# Mutations of a minibinder against a nuclear transport factor 2 family protein

Target, a nuclear transport factor 2 family protein: MVNSVHAENEQRYFDELKIQRLLASYVHNLDDGKFAENAELFKHAEFIVLSDTAHGSEEVEQFFNRGVQRHKDGTPRTWHNVSNVLIDVSPSGSSATCVSYFTVHQELEGFPLQPICTGRYYDSFEKHDGQWRFRSRNVVPRLMGELQFHVGTPIDSSQTEGA

Starting binder, 87 residues: GEKIEVYLLVVPLNDGNIITYSVIKQIVREDGKEQHFYVGASDDKDVAIRIAEEAKEKAKEALKDNPNATFKIVVNGASSTLASGLV

Predicted structure:
Amino acid sequence: MVNSVHAENEQRYFDELKIQRLLASYVHNLDDGKFAENAELFKHAEFIVLSDTAHGSEEVEQFFNRGVQRHKDGTPRTWHNVSNVLIDVSPSGSSATCVSYFTVHQELEGFPLQPICTGRYYDSFEKHDGQWRFRSRNVVPRLMGELQFHVGTPIDSSQTEGA
Amino acid sequence: GEKIEVYLLVVPLNDGNIITYSVIKQIVREDGKEQHFYVGASDDKDVAIRIAEEAKEKAKEALKDNPNATFKIVVNGASSTLASGLV
Repeated sequence: MVNSVHAENEQRYFDELKIQRLLASYVHNLDDGKFAENAELFKHAEFIVLSDTAHGSEEVEQFFNRGVQRHKDGTPRTWHNVSNVLIDVSPSGSSATCVSYFTVHQELEGFPLQPICTGRYYDSFEKHDGQWRFRSRNVVPRLMGELQFHVGTPIDSSQTEGA
Repeated sequence: GEKIEVYLLVVPLNDGNIITYSVIKQIVREDGKEQHFYVGASDDKDVAIRIAEEAKEKAKEALKDNPNATFKIVVNGASSTLASGLV
């Protein structure tokens, strides 16, 4: 009984650390412009933003390529910060949920470092053969800044923003 | 002139307790390129629509010399490209 309780407590800590690694891997990959690697995190998952859903790594990679601009250094020039992380591992230890805050910052020539989007991630995870993986990520944007250098295609310097 | 489609998207952002309507200007170019600009936001949908109308009139003035430009407000709208960038 006592040894079983200690093992369960230690496993709970290891589970949360592994889940936190998944959260970190996502923002490392995305900010480095590693969209294929980031999409692979969702091989067995749904990725949901607003009313759009992508299923599995191929659709998620297409999602990033369609929507996230790359700049001269091959990256989006963004800096995602994830905070206020609340992880809940199920009583059986086979699934988990997480709610976290995100803030996306961006810097470019003529565009000083600034936040461009905030919101929350609502995540679910499953444990398979001792390894945690995403089952779903729901991105819920809340507060917006200047998106023109992040979403869609790069802006040509000859284009008017006043339109 | 180039065929340009300008959409003023009034996007509901719902976090379960609060709905904010974010106004995003989407420009779709003839070659299929899409650009997105934050315009403003309000918790009041009618205010957000008025923000979108003002942005539409500014866009019309900026593109007044292009007879192939079109302008539309999309209420409760988001583009697939917008969604895929808010990640």

The site combines hydrophobic target residues, including Leu30, Phe63, Phe64, Pro141 and Met144, with polar ones such as Tyr26, His80, Tyr121 and Arg142. The binder's second helix and last two residues settle among them, while its third strand runs along the target's C-terminal loop.

All structures and effects on binding are computed predictions, not measurements. Each candidate is compared with the parent sequence, the best binder up to that point.

## The second strand and the C-terminal segment

Candidate 1, K25E, is predicted to bind about as well as the parent sequence. Binder Lys25 hydrogen-bonds to the backbone of the target's last residue, Ala163, whereas glutamate finds no lasting partner. Binder Ala62 also leaves that alanine, so the target's tip appears to contribute little. Lys25 is retained.

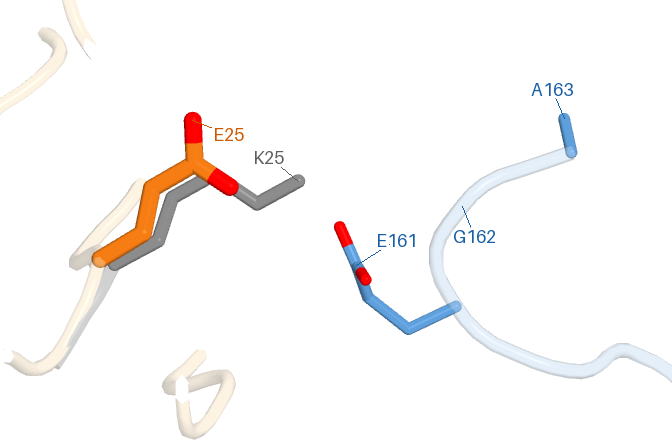
K25E near target Glu161, Gly162 and Ala163, with the old side chain gray, the new one orange and target residues blue. Each close-up shows one of several predicted models, with close polar atoms joined by dashes; the discussion ignores those that don't recur across predictions.

Candidate 2 carries L86Y and is strongly disfavored by the calculation. Binder Leu86 lies against target Pro141, Met144 and Leu147, but the tyrosine variant cannot be placed reliably on the target. A rigid ring ending in a hydroxyl may be too long or too polar for this hydrophobic recess.

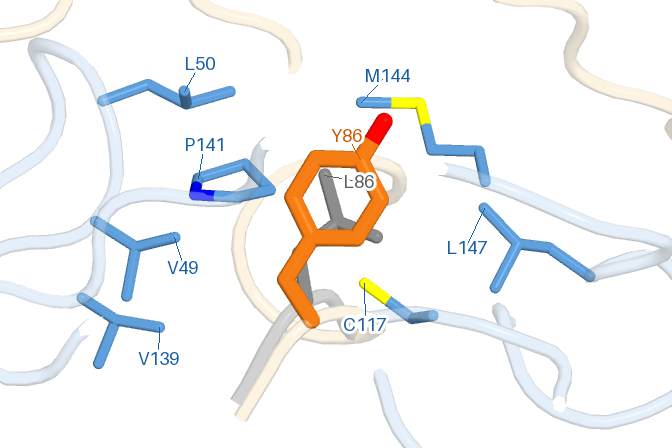
L86Y among target Val49, Leu50, Cys117, Pro141, Met144 and Leu147.

With G85N, candidate 3 is far inferior by the score. Binder Gly85, at the end of the second helix, makes a backbone hydrogen bond to target His150, and with asparagine there the model finds no dependable binding mode. Glycine needs little room and adopts backbone angles that strain other residues; either property could matter here.

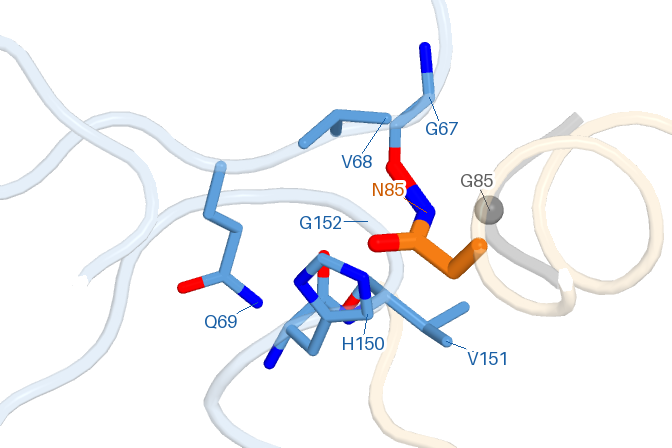
G85N beside target Gly67, Val68, His150 and Val151.

Candidate 4 combines N14S, I24M, S80G and V87T, and is predicted to bind worse. In the binder's strands, Ser14 only grazes target Val140, as asparagine does, while Met24 makes fuller contact with target Leu147. Gly80 gives up the serine's hydrogen bond to target Asp52 and may loosen the second helix. The terminal Thr87 keeps contact with target Leu30 and Phe64, loses Phe47 and Phe63, and hydrogen-bonds to His80 and His150. The decline cannot be assigned to any one mutation.

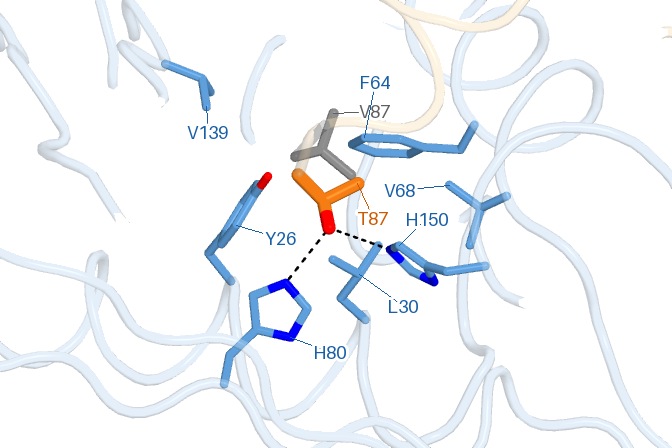
V87T surrounded by target Tyr26, Leu30, Phe64, His80 and His150.

G85F, in candidate 5, is heavily disfavored. No credible complex emerges to show whether the backbone bond to target His150 survives. Since a polar amide and a hydrophobic ring fare alike at this binder position, space or backbone geometry is a likelier cause than polarity.

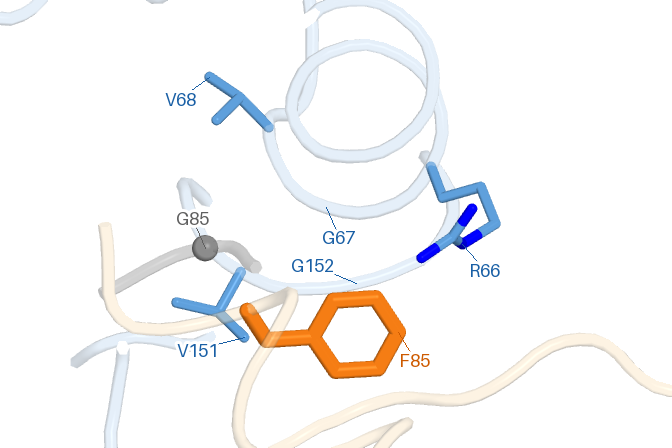
G85F near target Arg66, Gly67, Val68, Val151 and Gly152.

## The second helix and its surroundings

Candidate 6 introduces D15T, A78V, L82F and S84L, and is inferior by the score. Binder Thr15 still touches target Arg142 but lacks the charge for the aspartate's salt bridge, and Val78 remains peripheral. In the helix, Phe82 now rests on target Met144, Leu147 and Val151, while Leu84 reaches Asp52, Phe63 and Arg66. Binder Ala83, between them, loses target Val49 and Asp52. The added bulk may shift the helix, although the missing salt bridge is an equally possible cause.

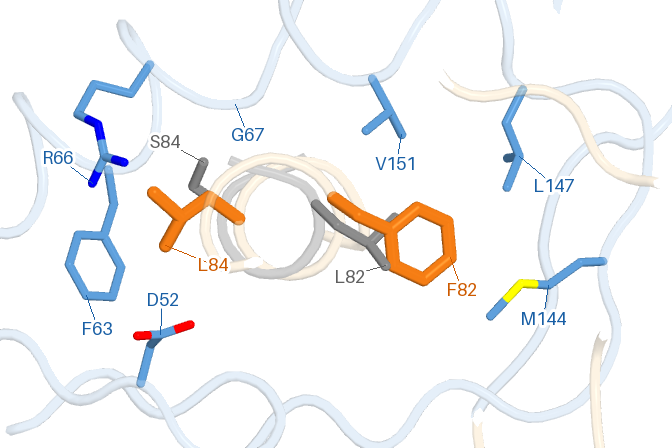
S84L and L82F with target Asp52, Phe63, Arg66, Met144, Leu147 and Val151.

The calculation also disfavors candidate 7, which carries Q35K, F37K, A59M and A83Y. Binder Tyr83 meets the same target residues as alanine (Val49, Leu50 and Asp52), and Met59 makes no persistent contact. In the third strand, Lys35 stays on target Ile155, but Lys37 only brushes Gln148, where phenylalanine lies flush. The backbone hydrogen bond from binder His36 to target Gln148 disappears as well. Weaker strand pairing is a plausible explanation, though no mutation is isolated.

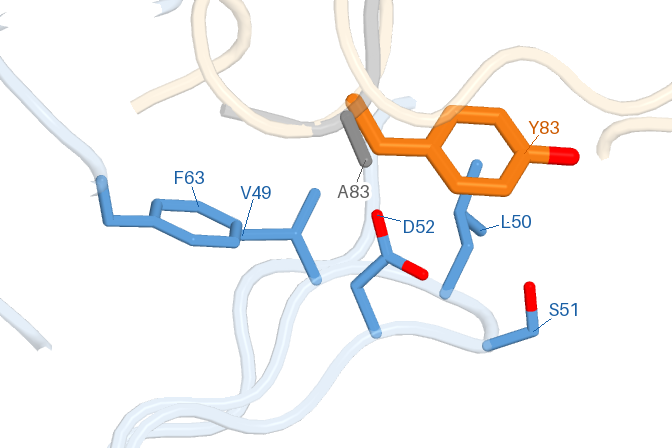
A83Y against target Val49, Leu50, Ser51, Asp52 and Phe63.

Candidate 8, with D15V, A59K, L63F and G85R, is predicted to bind much worse. The binder's position is too uncertain for its contacts to be read. Valine cannot form the salt bridge to target Arg142, and the two first-helix mutations replace residues near target Ala163. Given the single mutants at binder position 85, the arginine alone could account for the result.

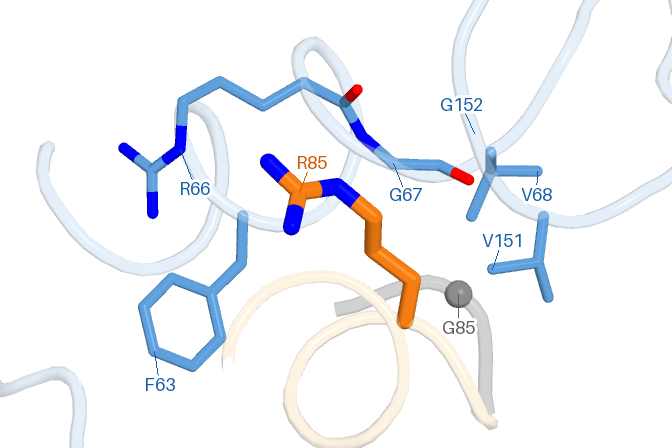
G85R with target Phe63, Arg66, Gly67, Val68, Val151 and Gly152.

S84A, in candidate 9, is favored by the calculation and is carried into the parent sequence. Binder Ala84 keeps the serine's contact with target Phe63 but not its hydrogen bond to the Gly67 backbone. Elsewhere, binder Gln35 gains a hydrogen bond to the backbone of target Pro154. Alanine suits both a helix and an aromatic neighbor, which may help, but the contacts do not clearly explain the gain.

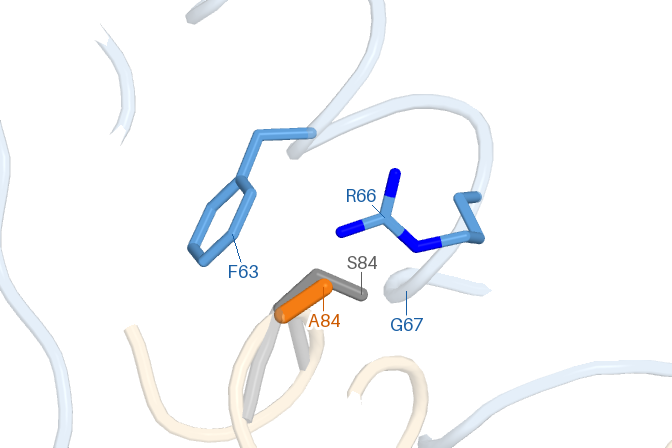
S84A next to target Phe63, Arg66 and Gly67.

## The strands and the target's C-terminal loop

Candidate 10, F37Y, leaves predicted binding essentially unchanged and is not adopted. Binder Tyr37 preserves the ring's contacts with target Gln148 and Ile155 and extends to Glu161. Binder Asp15 meanwhile trades target Arg142 for a salt bridge with Arg120 and a hydrogen bond to Tyr122. Either ring appears adequate at position 37.

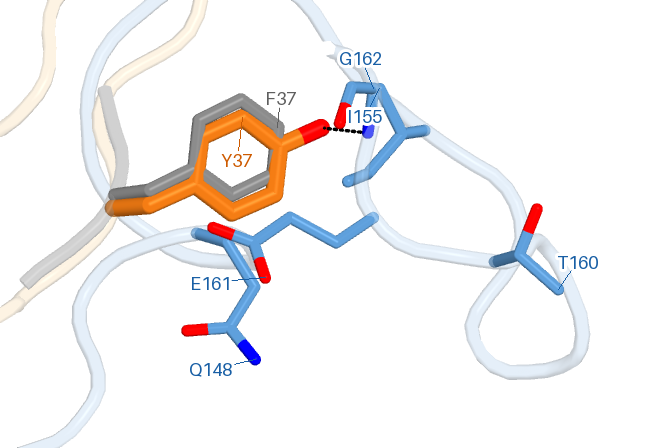
F37Y alongside target Gln148, Ile155, Thr160 and Glu161.

The calculation is similarly indifferent to T20D in candidate 11, so the threonine stays. Binder Thr20 hydrogen-bonds to target Arg142, whereas aspartate, despite its complementary charge, makes only glancing contact. Binder Asp15 again moves its salt bridge to target Arg120. The hydrogen bond from position 20 seems dispensable, and placing an acid near an arginine does not guarantee a pairing.

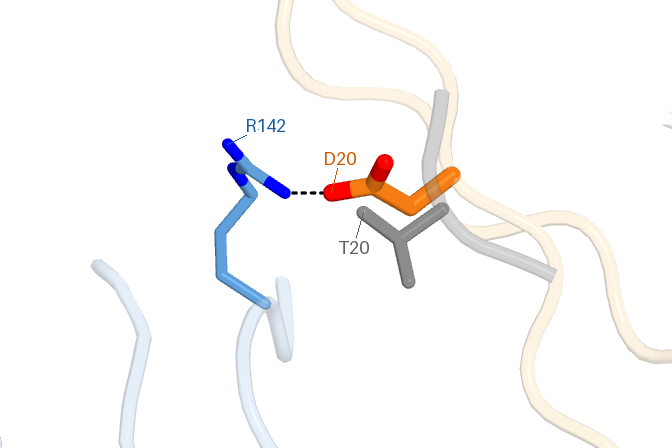
T20D and target Arg142.

Candidate 12 brings together I4F, T20A, I27T and Q35R, and is far inferior by the score. Binder Phe4, Ala20 and Thr27 have no stable target contacts. Arg35 keeps target Ile155 but loses the glutamine's hydrogen bond and packing with Pro154, and binder Arg29 parts from target Gln159. These peripheral losses hardly explain so large a decline. Replacing two strand isoleucines might disturb the binder's own fold, but this is untested.

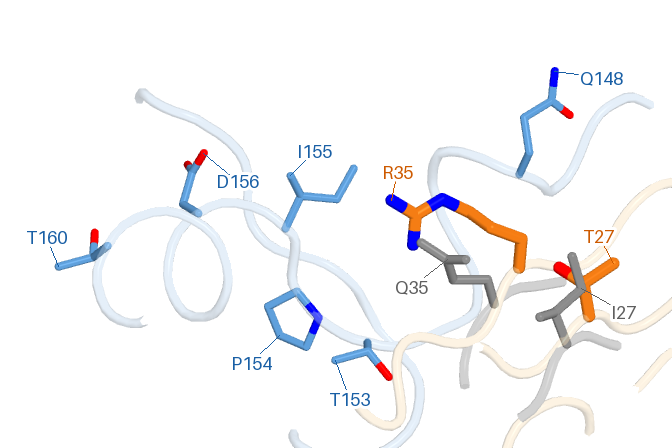
Q35R and I27T with target Gln148, Thr153, Pro154 and Ile155.

K33F, A62Q, G85E and L86F make up candidate 13, which is predicted to bind far worse. Binder Phe33 spreads from target Thr153 onto Gly152 and Ile155, and Gln62 loses the alanine's contact with target Gly162. Binder Phe86 fits against target Val49, Leu50, Cys117, Pro141 and Met144, so a ring can be modelled there. Glu85, however, lacks the backbone bond to target His150 and sets a charge against hydrophobic Leu147 and Val151. It is the likeliest cause, and the extra packing elsewhere does not compensate.

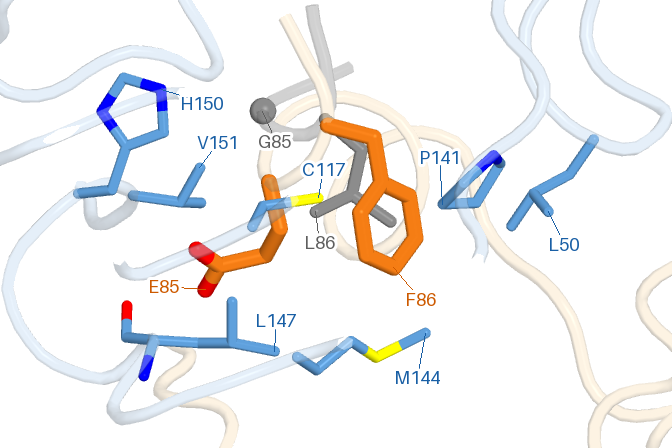
L86F and G85E among target Leu50, Cys117, Met144, Leu147, His150 and Val151.

## The binder's sheet and the terminal pocket

Candidate 14, with G16L, Q35F, H36F and V87T, is superior by the score and becomes the parent sequence. Binder Leu16 lightly touches target Arg120 and Tyr122, which now bond with binder Asp15. In the third strand, Phe35 gives up target Pro154 and lies on Thr153 and Ile155, while Phe36 keeps the backbone bond to Gln148 and covers Val151 and Gly152. The rings may shield the paired backbones from water.

At the binder's terminus, Thr87 retains the backbone bonds to target Tyr26 and Tyr121 and the packing on Leu30 and Phe64. It loses target Phe47, and its side chain now hydrogen-bonds to His80. Threonine, shaped like valine but bearing a hydroxyl, suits such a mixed pocket. V87T also occurs in the disfavored candidate 4, however, and the gain belongs to the combination.

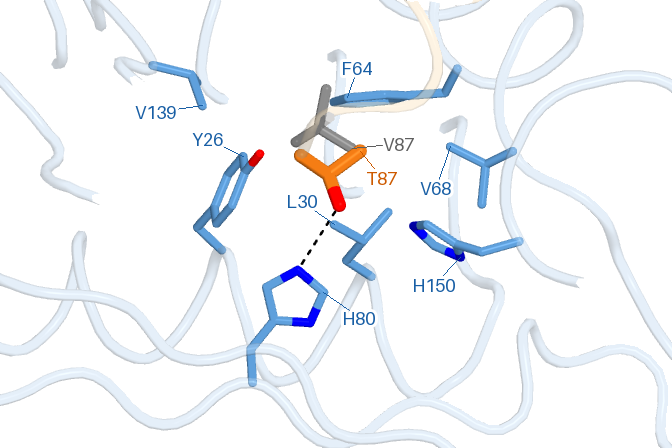
V87T with target Tyr26, Leu30, Phe64, Val68, His80 and Val139.

For V6I, candidate 15, the prediction is level with the parent sequence, which is kept. Neither side chain at this first-strand position engages the target, and both are branched hydrophobic residues well suited to a strand.

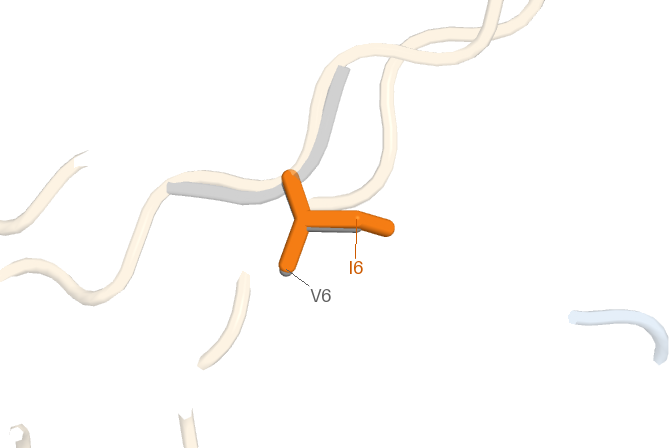
V6I, with no target residue close enough to be drawn.

Candidate 16, the reversion A84S, is neither favored nor disfavored, and alanine remains. Binder Ser84 touches target Phe63 and restores the hydrogen bond to the Gly67 backbone, with no evident benefit. The advantage of alanine in candidate 9 therefore appears modest or dependent on the surrounding sequence.

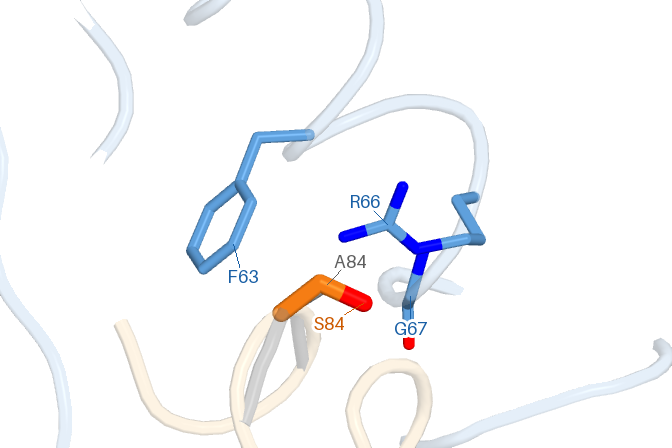
A84S beside target Phe63, Arg66 and Gly67.

Candidate 17 contains I24L, E34K, F36E and G85A, and is sharply disfavored. No trustworthy arrangement of the two chains is found. In the parent sequence, binder Ile24 touches target Met144, Glu34 pairs through its backbone with Thr153, and Phe36 covers Val151, a poor neighbor for glutamate. Even a methyl group at binder position 85 may be too much, but the accompanying mutations leave this unproven.

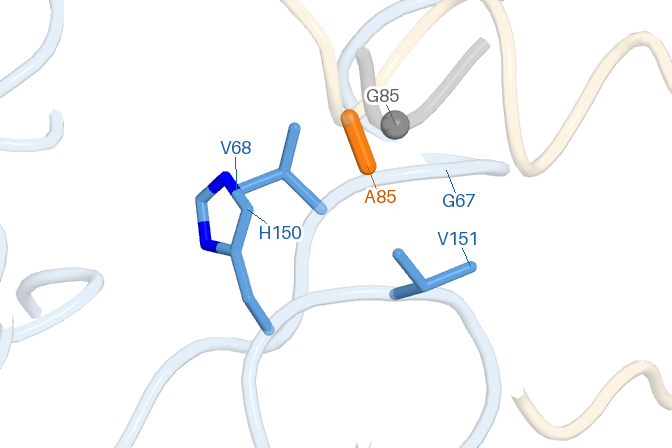
G85A near target Gly67, Val68, His150 and Val151.

## The complete interface

The best design is candidate 14, which carries G16L, Q35F, H36F, S84A and V87T. It has a confidently modelled interface and is predicted to bind better than the starting design.

Final binder: GEKIEVYLLVVPLNDLNIITYSVIKQIVREDGKEFFFYVGASDDKDVAIRIAEEAKEKAKEALKDNPNATFKIVVNGASSTLAAGLT

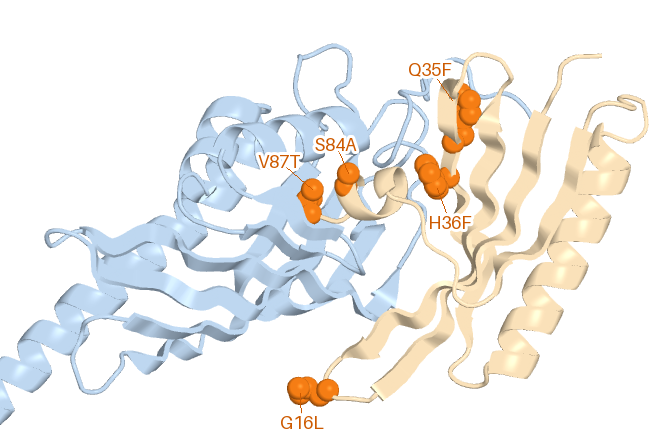
The final complex, with the target pale blue, the binder pale orange and side chains that differ from the start as orange spheres.

The predictions favor a compact binder C-terminus. Glycine at 85, bonded to target His150, is the clearest preference, since every candidate replacing it fares far worse. Leucine at 86 suits the recess around target Pro141 and Met144, where tyrosine should be avoided. Position 87 accepts valine or threonine, with its backbone bonded to target Tyr26 and Tyr121. Alanine or serine fits at 84 against target Phe63, while larger residues at 82 to 84 appear only in disfavored combinations.

Along the binder's third strand, the predictions favor backbone pairing with target Gln148 and Thr153 and aromatic side chains at 35 to 37; charged replacements there occur only in inferior candidates. Binder Leu13 and Tyr38 add hydrophobic contact with target Met144, and every favored design keeps Asp15 within reach of target Arg120 or Arg142. The hydrogen bonds from binder positions 20 and 25 appear expendable, and added bulk is best avoided where it would crowd Gly85.